User: What surface does this 65-residue minibinder cover on its target, a bacterial RES domain-containing protein?

Target: MQVFRIAKTRSIRDLSGTGAMLYGGRWNRKDIPVVYASENRSLATLEFWVHVPLSIQPSNLSMACLDISDDIVVEQISIADLPKNWRDYPAPPGLADLGSEWAMAMRSLLLRVPSVVVPDEFNILINPKHPDMNRAVIPSVESYMFDRRLIRK

Starting binder: SPDYPPFTPAQFEEAKNFLFGSPQNIDLYDRAELEEIAGRLRKGDPEDPDVRKALAMVEEALARL

Modelled complex:
């Protein structure tokens, strides 16, 4: 299967999950390394764009395609198991607890989570500490530029 | 050093929501971008706890580069 992430060009090949580990995220507590990706390029783009401020727009970005063996088991979180406010920004802390429990338990390399931005689509969390992490490779990286038509003047 | 303008209140709310809502977003910025953000924050109200928090995030990110 293929998944996609946008990051700084200098860090795009870094799959350590250090950013998530240092800061926490929607689906991980601080001190838990996780790599965040999306199931398609358009979702990765929307996930990135939704909150980017006009006054501090990042530059020097790339999009990576990650190729993961098709026989890898994928655990999935169902919306039915989430708190009613799961789409809130900032996220309710229970989401980070769910993702952190998955990561610490080493149950699978991949966790498929619903997207807040497009709820019928999914993001993919990757556990960089899982033994199967060597089954994830980066066949391509391309420069990513914002389409200026998506940016309010 | 460049003389960056302060964030307007609306700009600061956008920046705050972006950084506090997903703190990993700080990693989207290179050194020059972080230095600009820090410069703009240092012109904010030093007694505002959100300004202090945002500046601490930026300065920690700068220290790791």
């Amino acid at each position: 299967m293929q998944v996609f992430r946008i990051a700084k060009t200098r860090s795009i090949r870094d799959l350590s999950g250090t950013g998530a580990m240092l800061y926490g995220g929607r689906w991980n507590r601080k001190d838990i390394p996780v790599v965040y990706a999306s199931e398609n390029r358009s979702l990765a783009t929307l996930e990135f764009w939704v909150h980017v401020p006009l006054s501090i727009q990042p530059s020097n970005l790339s999009m990576a395609c990650l190729d993961i063996s098709d026989d890898i088991v994928v655990e999935q979180i169902s919306i039915a198991d989430l708190p009613k406010n799961w789409r809130d920004y900032p996220a309710p802390p229970g989401l980070a607890d769910l993702g952190s429990e998955w990561a610490m338990a080493m149950r699978s390399l991949l966790l498929r989570v619903p997207s807040v931005v497009v709820p019928d689509e999914f993001n993919i969390l990757i556990n960089p500490k899982h033994p199967d992490m060597n089954r994830a490779v980066i066949p391509s990286v391309e420069s990513y530029m914002f389409d200026r038509r998506l940016i309010r003047k | 050093s460049p003389d960056y303008p302060p964030f307007t209140p609306a700009q600061f709310e956008e920046a705050k929501n972006f950084l506090f809502g997903s703190p990993q977003n700080i990693d989207l910025y290179d050194r020059a971008e972080l230095e600009e953000i820090a410069g703009r924050l240092r012109k904010g109200d030093p007694e505002d706890p959100d300004v202090r928090k945002a500046l601490a995030m930026v300065e920690e990110a700068l220290a790791r580069l």

Expert: It covers the target's largely nonpolar stretch from Phe48 to Asn60, the helix bearing Leu22 and Tyr23, Lys8 on a strand and Tyr89 on a loop. All structures and outcomes here are computed, with each design judged at its modelled interface, and none is measured.

User: What does Ile26Val do in the binder's second helix?

Expert: The mutant is a poorer predicted binder than the start. Ile26 rests against target Tyr23, whereas valine, one carbon smaller, hardly reaches it. That lost packing probably explains the drop.

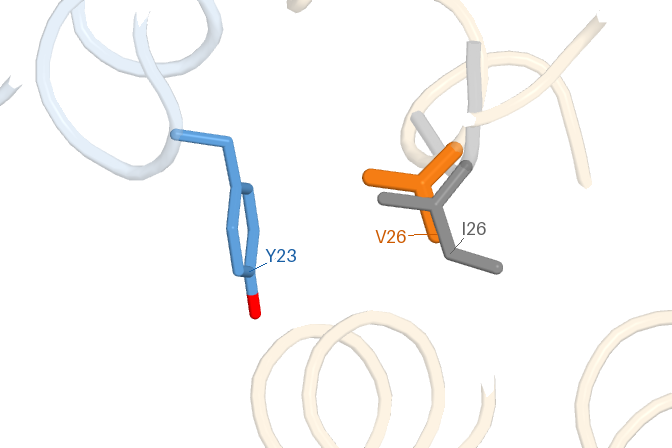
Ile26Val beside target Tyr23, with the old side chain gray, the new one orange and target residues blue. The close-ups each come from a single predicted structure, whose polar contacts are dashed; the text follows the consensus of the predictions, so the two can differ.

User: And Phe18Gln+Gly21Ala, in the first helix?

Expert: It is predicted to bind worse than the start. Phe18 lies against target His51, Val52 and Pro53, with a backbone hydrogen bond to Tyr89. Glutamine loses Val52 and that bond, while Ala21 presses on target Tyr89, which glycine only grazed. A polar amide may suit this patch less than a ring, but either edit could be responsible.

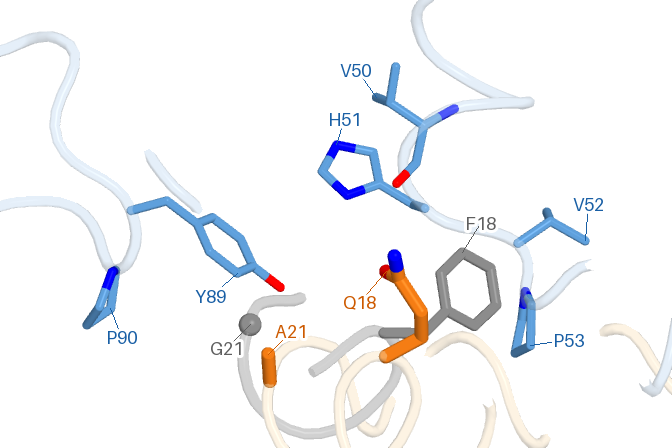
Phe18Gln+Gly21Ala with target His51, Val52, Pro53 and Tyr89.

User: How does Ser22Ala+Tyr29Phe fare?

Expert: This loop pair is inferior to the start by the score. Phe29 still covers target Ile56 and Pro58 but lacks the hydroxyl that bonded to the Ile56 backbone, a plausible cost. Position 22 trades a faint touch on target Tyr89 for one on His51, and binder Phe18 loses target Val52 and Tyr89.

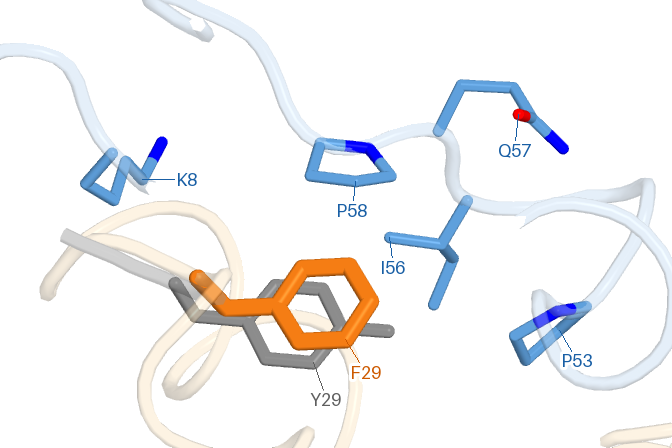
Tyr29Phe with target Ile56 and Pro58.

User: What about Pro23Leu+Ile37Asp?

Expert: It is far less likely to bind than the start, by the model. Binder Pro23 sat against target Tyr23, and Ile37, in the third helix, against target Ile56. The mutant cannot be placed reliably, so its contacts are unknown. Losing proline's rigidity or putting a charge beside Ile56 could each do harm.

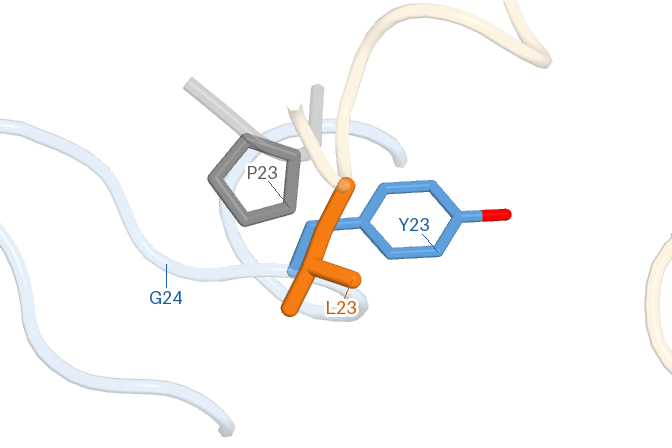
Pro23Leu with target Tyr23 and Gly24.

User: What comes of Ala15Met+Ser22Asn?

Expert: It is a better predicted binder and becomes the running best. In the first helix, Met15 reaches target Pro53, which alanine only brushed, and Asn22 makes a backbone hydrogen bond to target Tyr89 as Phe18 loses its own. Binder Glu14 also engages target Pro53 and the Leu54 backbone. Fuller cover of Pro53 may help, though the edits share the credit.

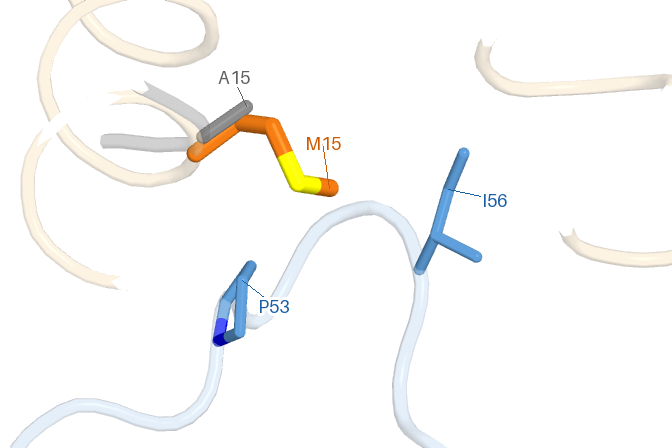
Ala15Met with target Pro53 and Ile56.

User: And Arg64Asn, in the fourth helix?

Expert: It is superior by the score and joins the running best. Arginine lay against target Leu22 and Tyr23; asparagine keeps the Leu22 contact and the hydrogen bond to Tyr23. Elsewhere, binder Asn17 and Phe18 gain contacts with target Tyr89, and Gln24 bonds backbone to backbone with target Gly24. The shorter, neutral side chain may let the binder settle more closely.

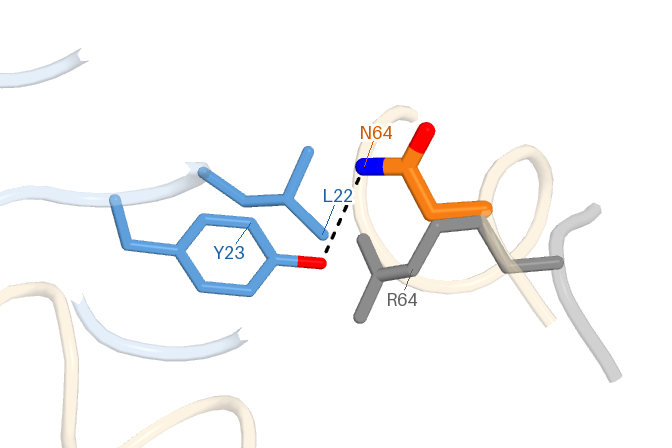
Arg64Asn with target Leu22 and Tyr23.

User: What happens with Gly21Glu+Glu36Asp?

Expert: It is predicted to bind far worse than the running best. Glu21 forms a salt bridge with target Arg26 and lies against His51 and Tyr89, but binder Asn17 loses its hydrogen bonds to those last two. Asp36 keeps the third helix's contact with target Ile56. Crowding at position 21 is the likelier cause, despite the new charge pair.

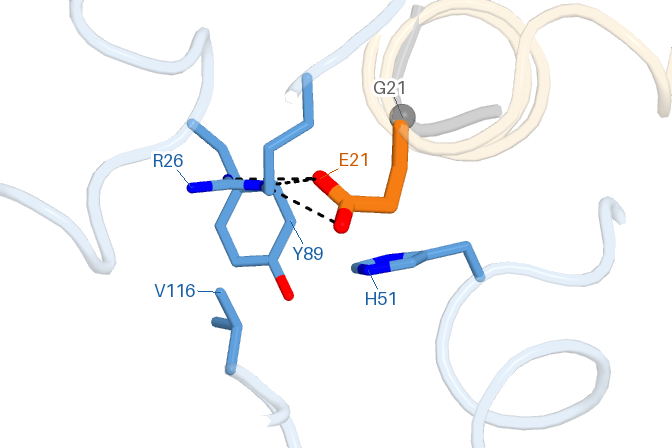
Gly21Glu with target Arg26, His51 and Tyr89, the old binder laid onto the new pose.

User: How about Asp27Ala+Glu33Arg?

Expert: It is level with the running best by the score and is not kept. Ala27 touches target Tyr23 as aspartate did. In the third helix, Arg33 gives up glutamate's salt bridge to target Lys8 and hydrogen bonds to Ser59, bonding to the Gln57 backbone instead. Those links seem replaceable, unless Ala27 offsets their loss.

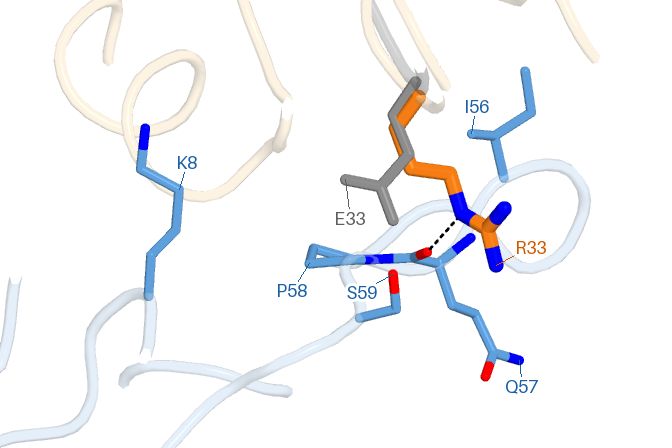
Glu33Arg with target Lys8, Ile56, Gln57 and Ser59.

User: And Gly21Met+Glu33Lys?

Expert: This is a far poorer predicted binder than the running best. Lys33 swaps partners much as arginine did, and also leaves target Ile56. Met21 leans on target Tyr89, while binder Asn17 loses both Tyr89 and His51. Since a positive charge at 33 was tolerated before, suspicion falls more on the bulk at 21.

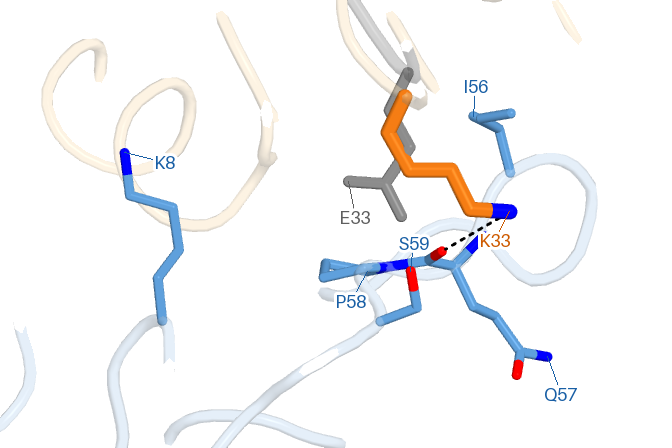
Glu33Lys with target Lys8, Gln57 and Ser59.

User: What does Gln11Asp+Phe18Leu do?

Expert: The model makes it far less likely to bind than the running best. Asp11, in the first helix, keeps glutamine's contact with target Ser55. Leu18 holds target His51 and Pro53 but, like Gln18, loses Val52 and the bond to Tyr89. This suggests the site needs a broad ring as well as hydrophobicity, though Asp11 may contribute.

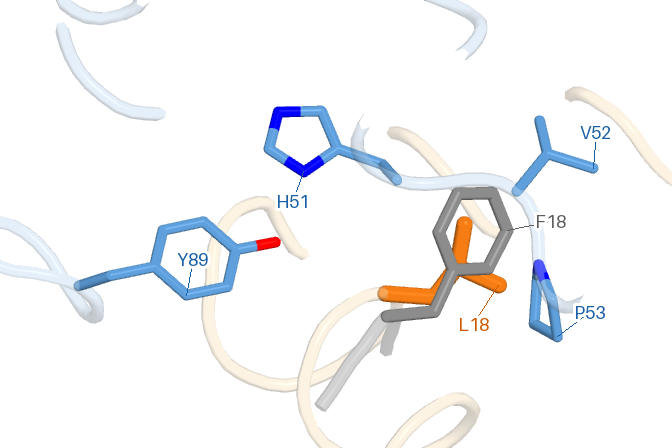
Phe18Leu with target His51, Val52, Pro53 and Tyr89.

User: How does Ile26Leu+Asp30Ser compare?

Expert: It is far inferior to the running best by the score. Leu26 has no stable contact where isoleucine met target Tyr23, and loop residue Ser30 loses aspartate's hydrogen bond to target Asn60. The whole binder shifts, and its Asn17 leaves target His51 and Tyr89. Taken with the valine result, this hints that both isoleucine's length and its branching matter.

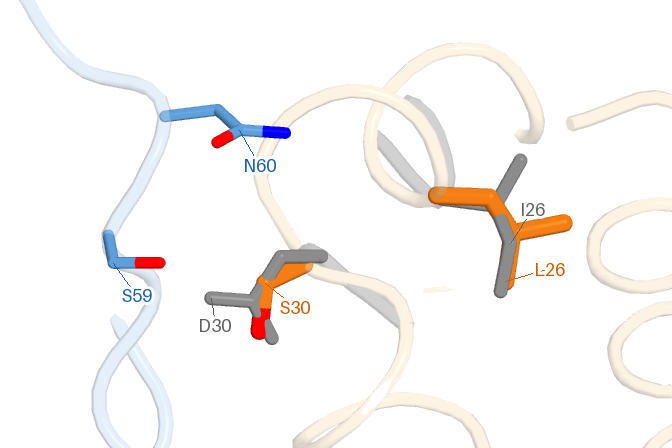
Asp30Ser+Ile26Leu with target Ser59 and Asn60, the old binder laid onto the new pose.

User: What about Asp27Val+Leu28Tyr, in the second helix?

Expert: It is predicted to bind better, and both edits enter the running best. Val27 adds target Gly19 to aspartate's contact with Tyr23. Tyr28 retains leucine's contacts with target Phe48 and Pro58 and its backbone bond to Lys8, and also reaches Ile6. Both plausibly bury more nonpolar surface, and neither can be credited alone.

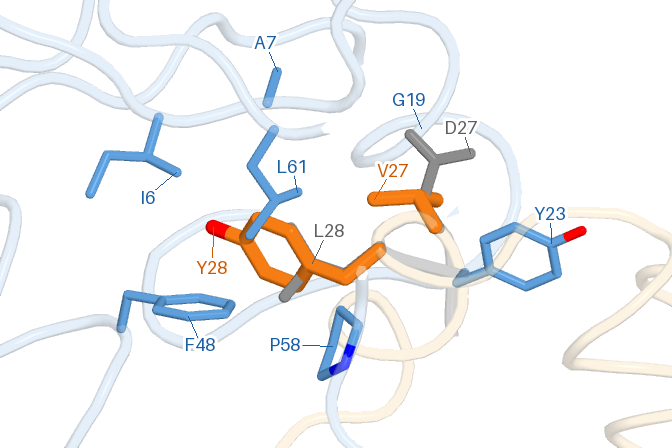
Asp27Val+Leu28Tyr with target Ile6, Gly19, Tyr23, Phe48 and Pro58.

User: And Asn17Leu+Gly21Ser?

Expert: It is a poorer predicted binder than the running best. Asn17 hydrogen-bonded to target His51 and, through its backbone, to Tyr89; leucine merely rests on His51. Ser21 moves against target Tyr89, which loses its bonds to binder Phe18 and Asn25 too. Either removing the amide or filling glycine's space could disrupt this network.

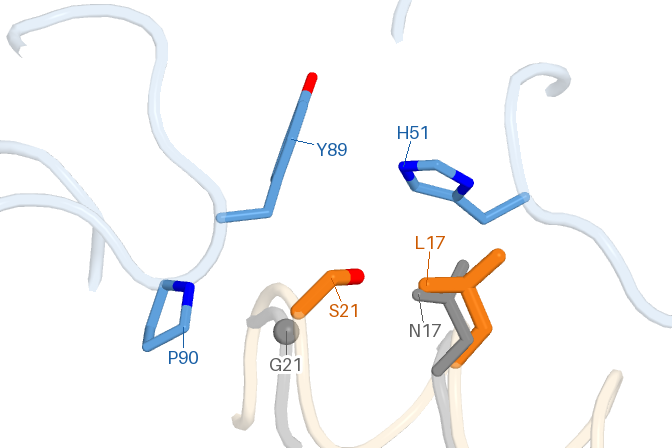
Asn17Leu+Gly21Ser with target His51, Tyr89 and Pro90.

User: What does Gln24Asn change?

Expert: It is about as likely to bind, by the model, so the running best stays. In the second helix, Asn24 keeps the contact with target Ala20 and the backbone pairing with Gly24. It loses target Tyr36, and its other hydrogen bond moves from the Gly24 backbone to that of Ala20, apparently an even trade.

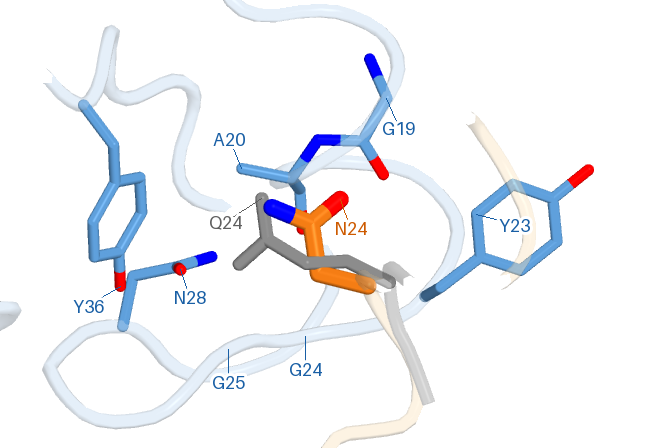
Gln24Asn with target Ala20, Gly24 and Tyr36.

User: And Gly21Met+Gln24Val?

Expert: It is inferior to the running best by the score. Val24 touches target Gly19 and Ala20 and keeps the backbone pairing with Gly24, but has no amide for a further bond. Met21 lies against target His51 and Tyr89, and binder Asn17 again loses both. Crowding would fit every replacement of Gly21, although each came with another edit.

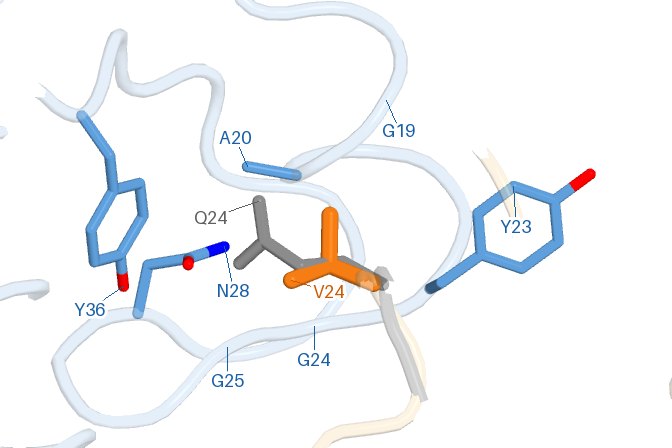
Gln24Val with target Gly19, Ala20, Gly24 and Tyr36.

User: How does Met15Asp fare?

Expert: It is predicted to bind worse than the running best. Methionine covered target Pro53, while the short, charged aspartate only skims it. This lone edit supports the inference that position 15 benefits from nonpolar reach.

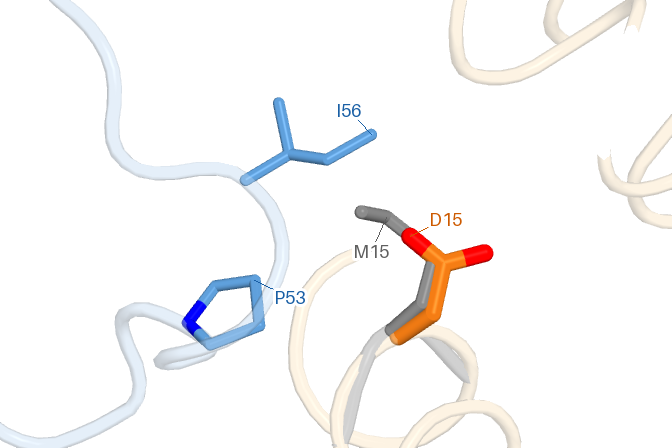
Met15Asp with target Pro53 and Ile56.

User: What about Glu14Asp+Tyr29Met?

Expert: By the model, it is less likely to bind than the running best. Asp14 preserves glutamate's contacts with target Pro53 and Leu54. Met29 keeps target Ile56 and Pro58 and adds Pro53, but loses the bond to the Ile56 backbone, and binder Phe18 slips from target Val52 and Tyr89. Those losses echo Phe29 and point to the missing hydroxyl, without isolating it.

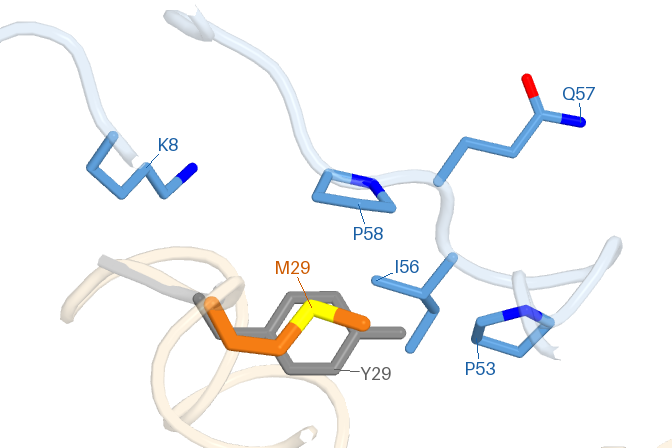
Tyr29Met with target Pro53, Ile56 and Pro58.

User: Which design is best overall?

Expert: It carries Ala15Met+Ser22Asn+Asp27Val+Leu28Tyr+Arg64Asn and is a far better predicted binder than the start, with a confidently modelled interface.

Final binder: SPDYPPFTPAQFEEMKNFLFGNPQNIVYYDRAELEEIAGRLRKGDPEDPDVRKALAMVEEALANL

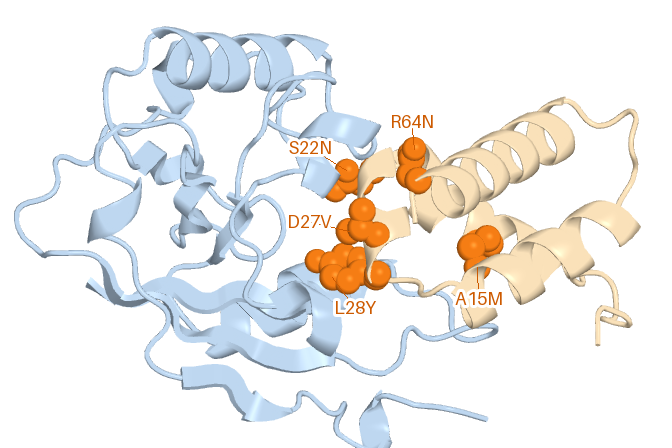
The final complex, with the target pale blue, the binder pale orange and side chains that differ from the start as orange spheres.

User: So what does this target want from a binder?

Expert: The predictions favor close nonpolar cover, with binder Phe18 and Met15 over target Pro53, Tyr28 against target Ile6, Phe48 and Pro58, and Pro23, Ile26 and Val27 around target Tyr23. Binder Ile37 adds to the cover on target Ile56.

They also favor well-placed, neutral hydrogen-bonding groups: binder Tyr29 at the target's Ile56 backbone, Asn17 at target His51 and Tyr89, Asn64 at target Tyr23, and either amide at position 24. Charge pairs appear less decisive, since the one between binder Glu33 and target Lys8 can be lost without a net predicted cost.

The predictions argue against any side chain at binder position 21, a charge at 15 or 37, losing the ring at 18 or the hydroxyl at 29, and even conservative swaps of Ile26. The evidence is firmest at positions 15, 24, 26 and 64, where edits stand alone.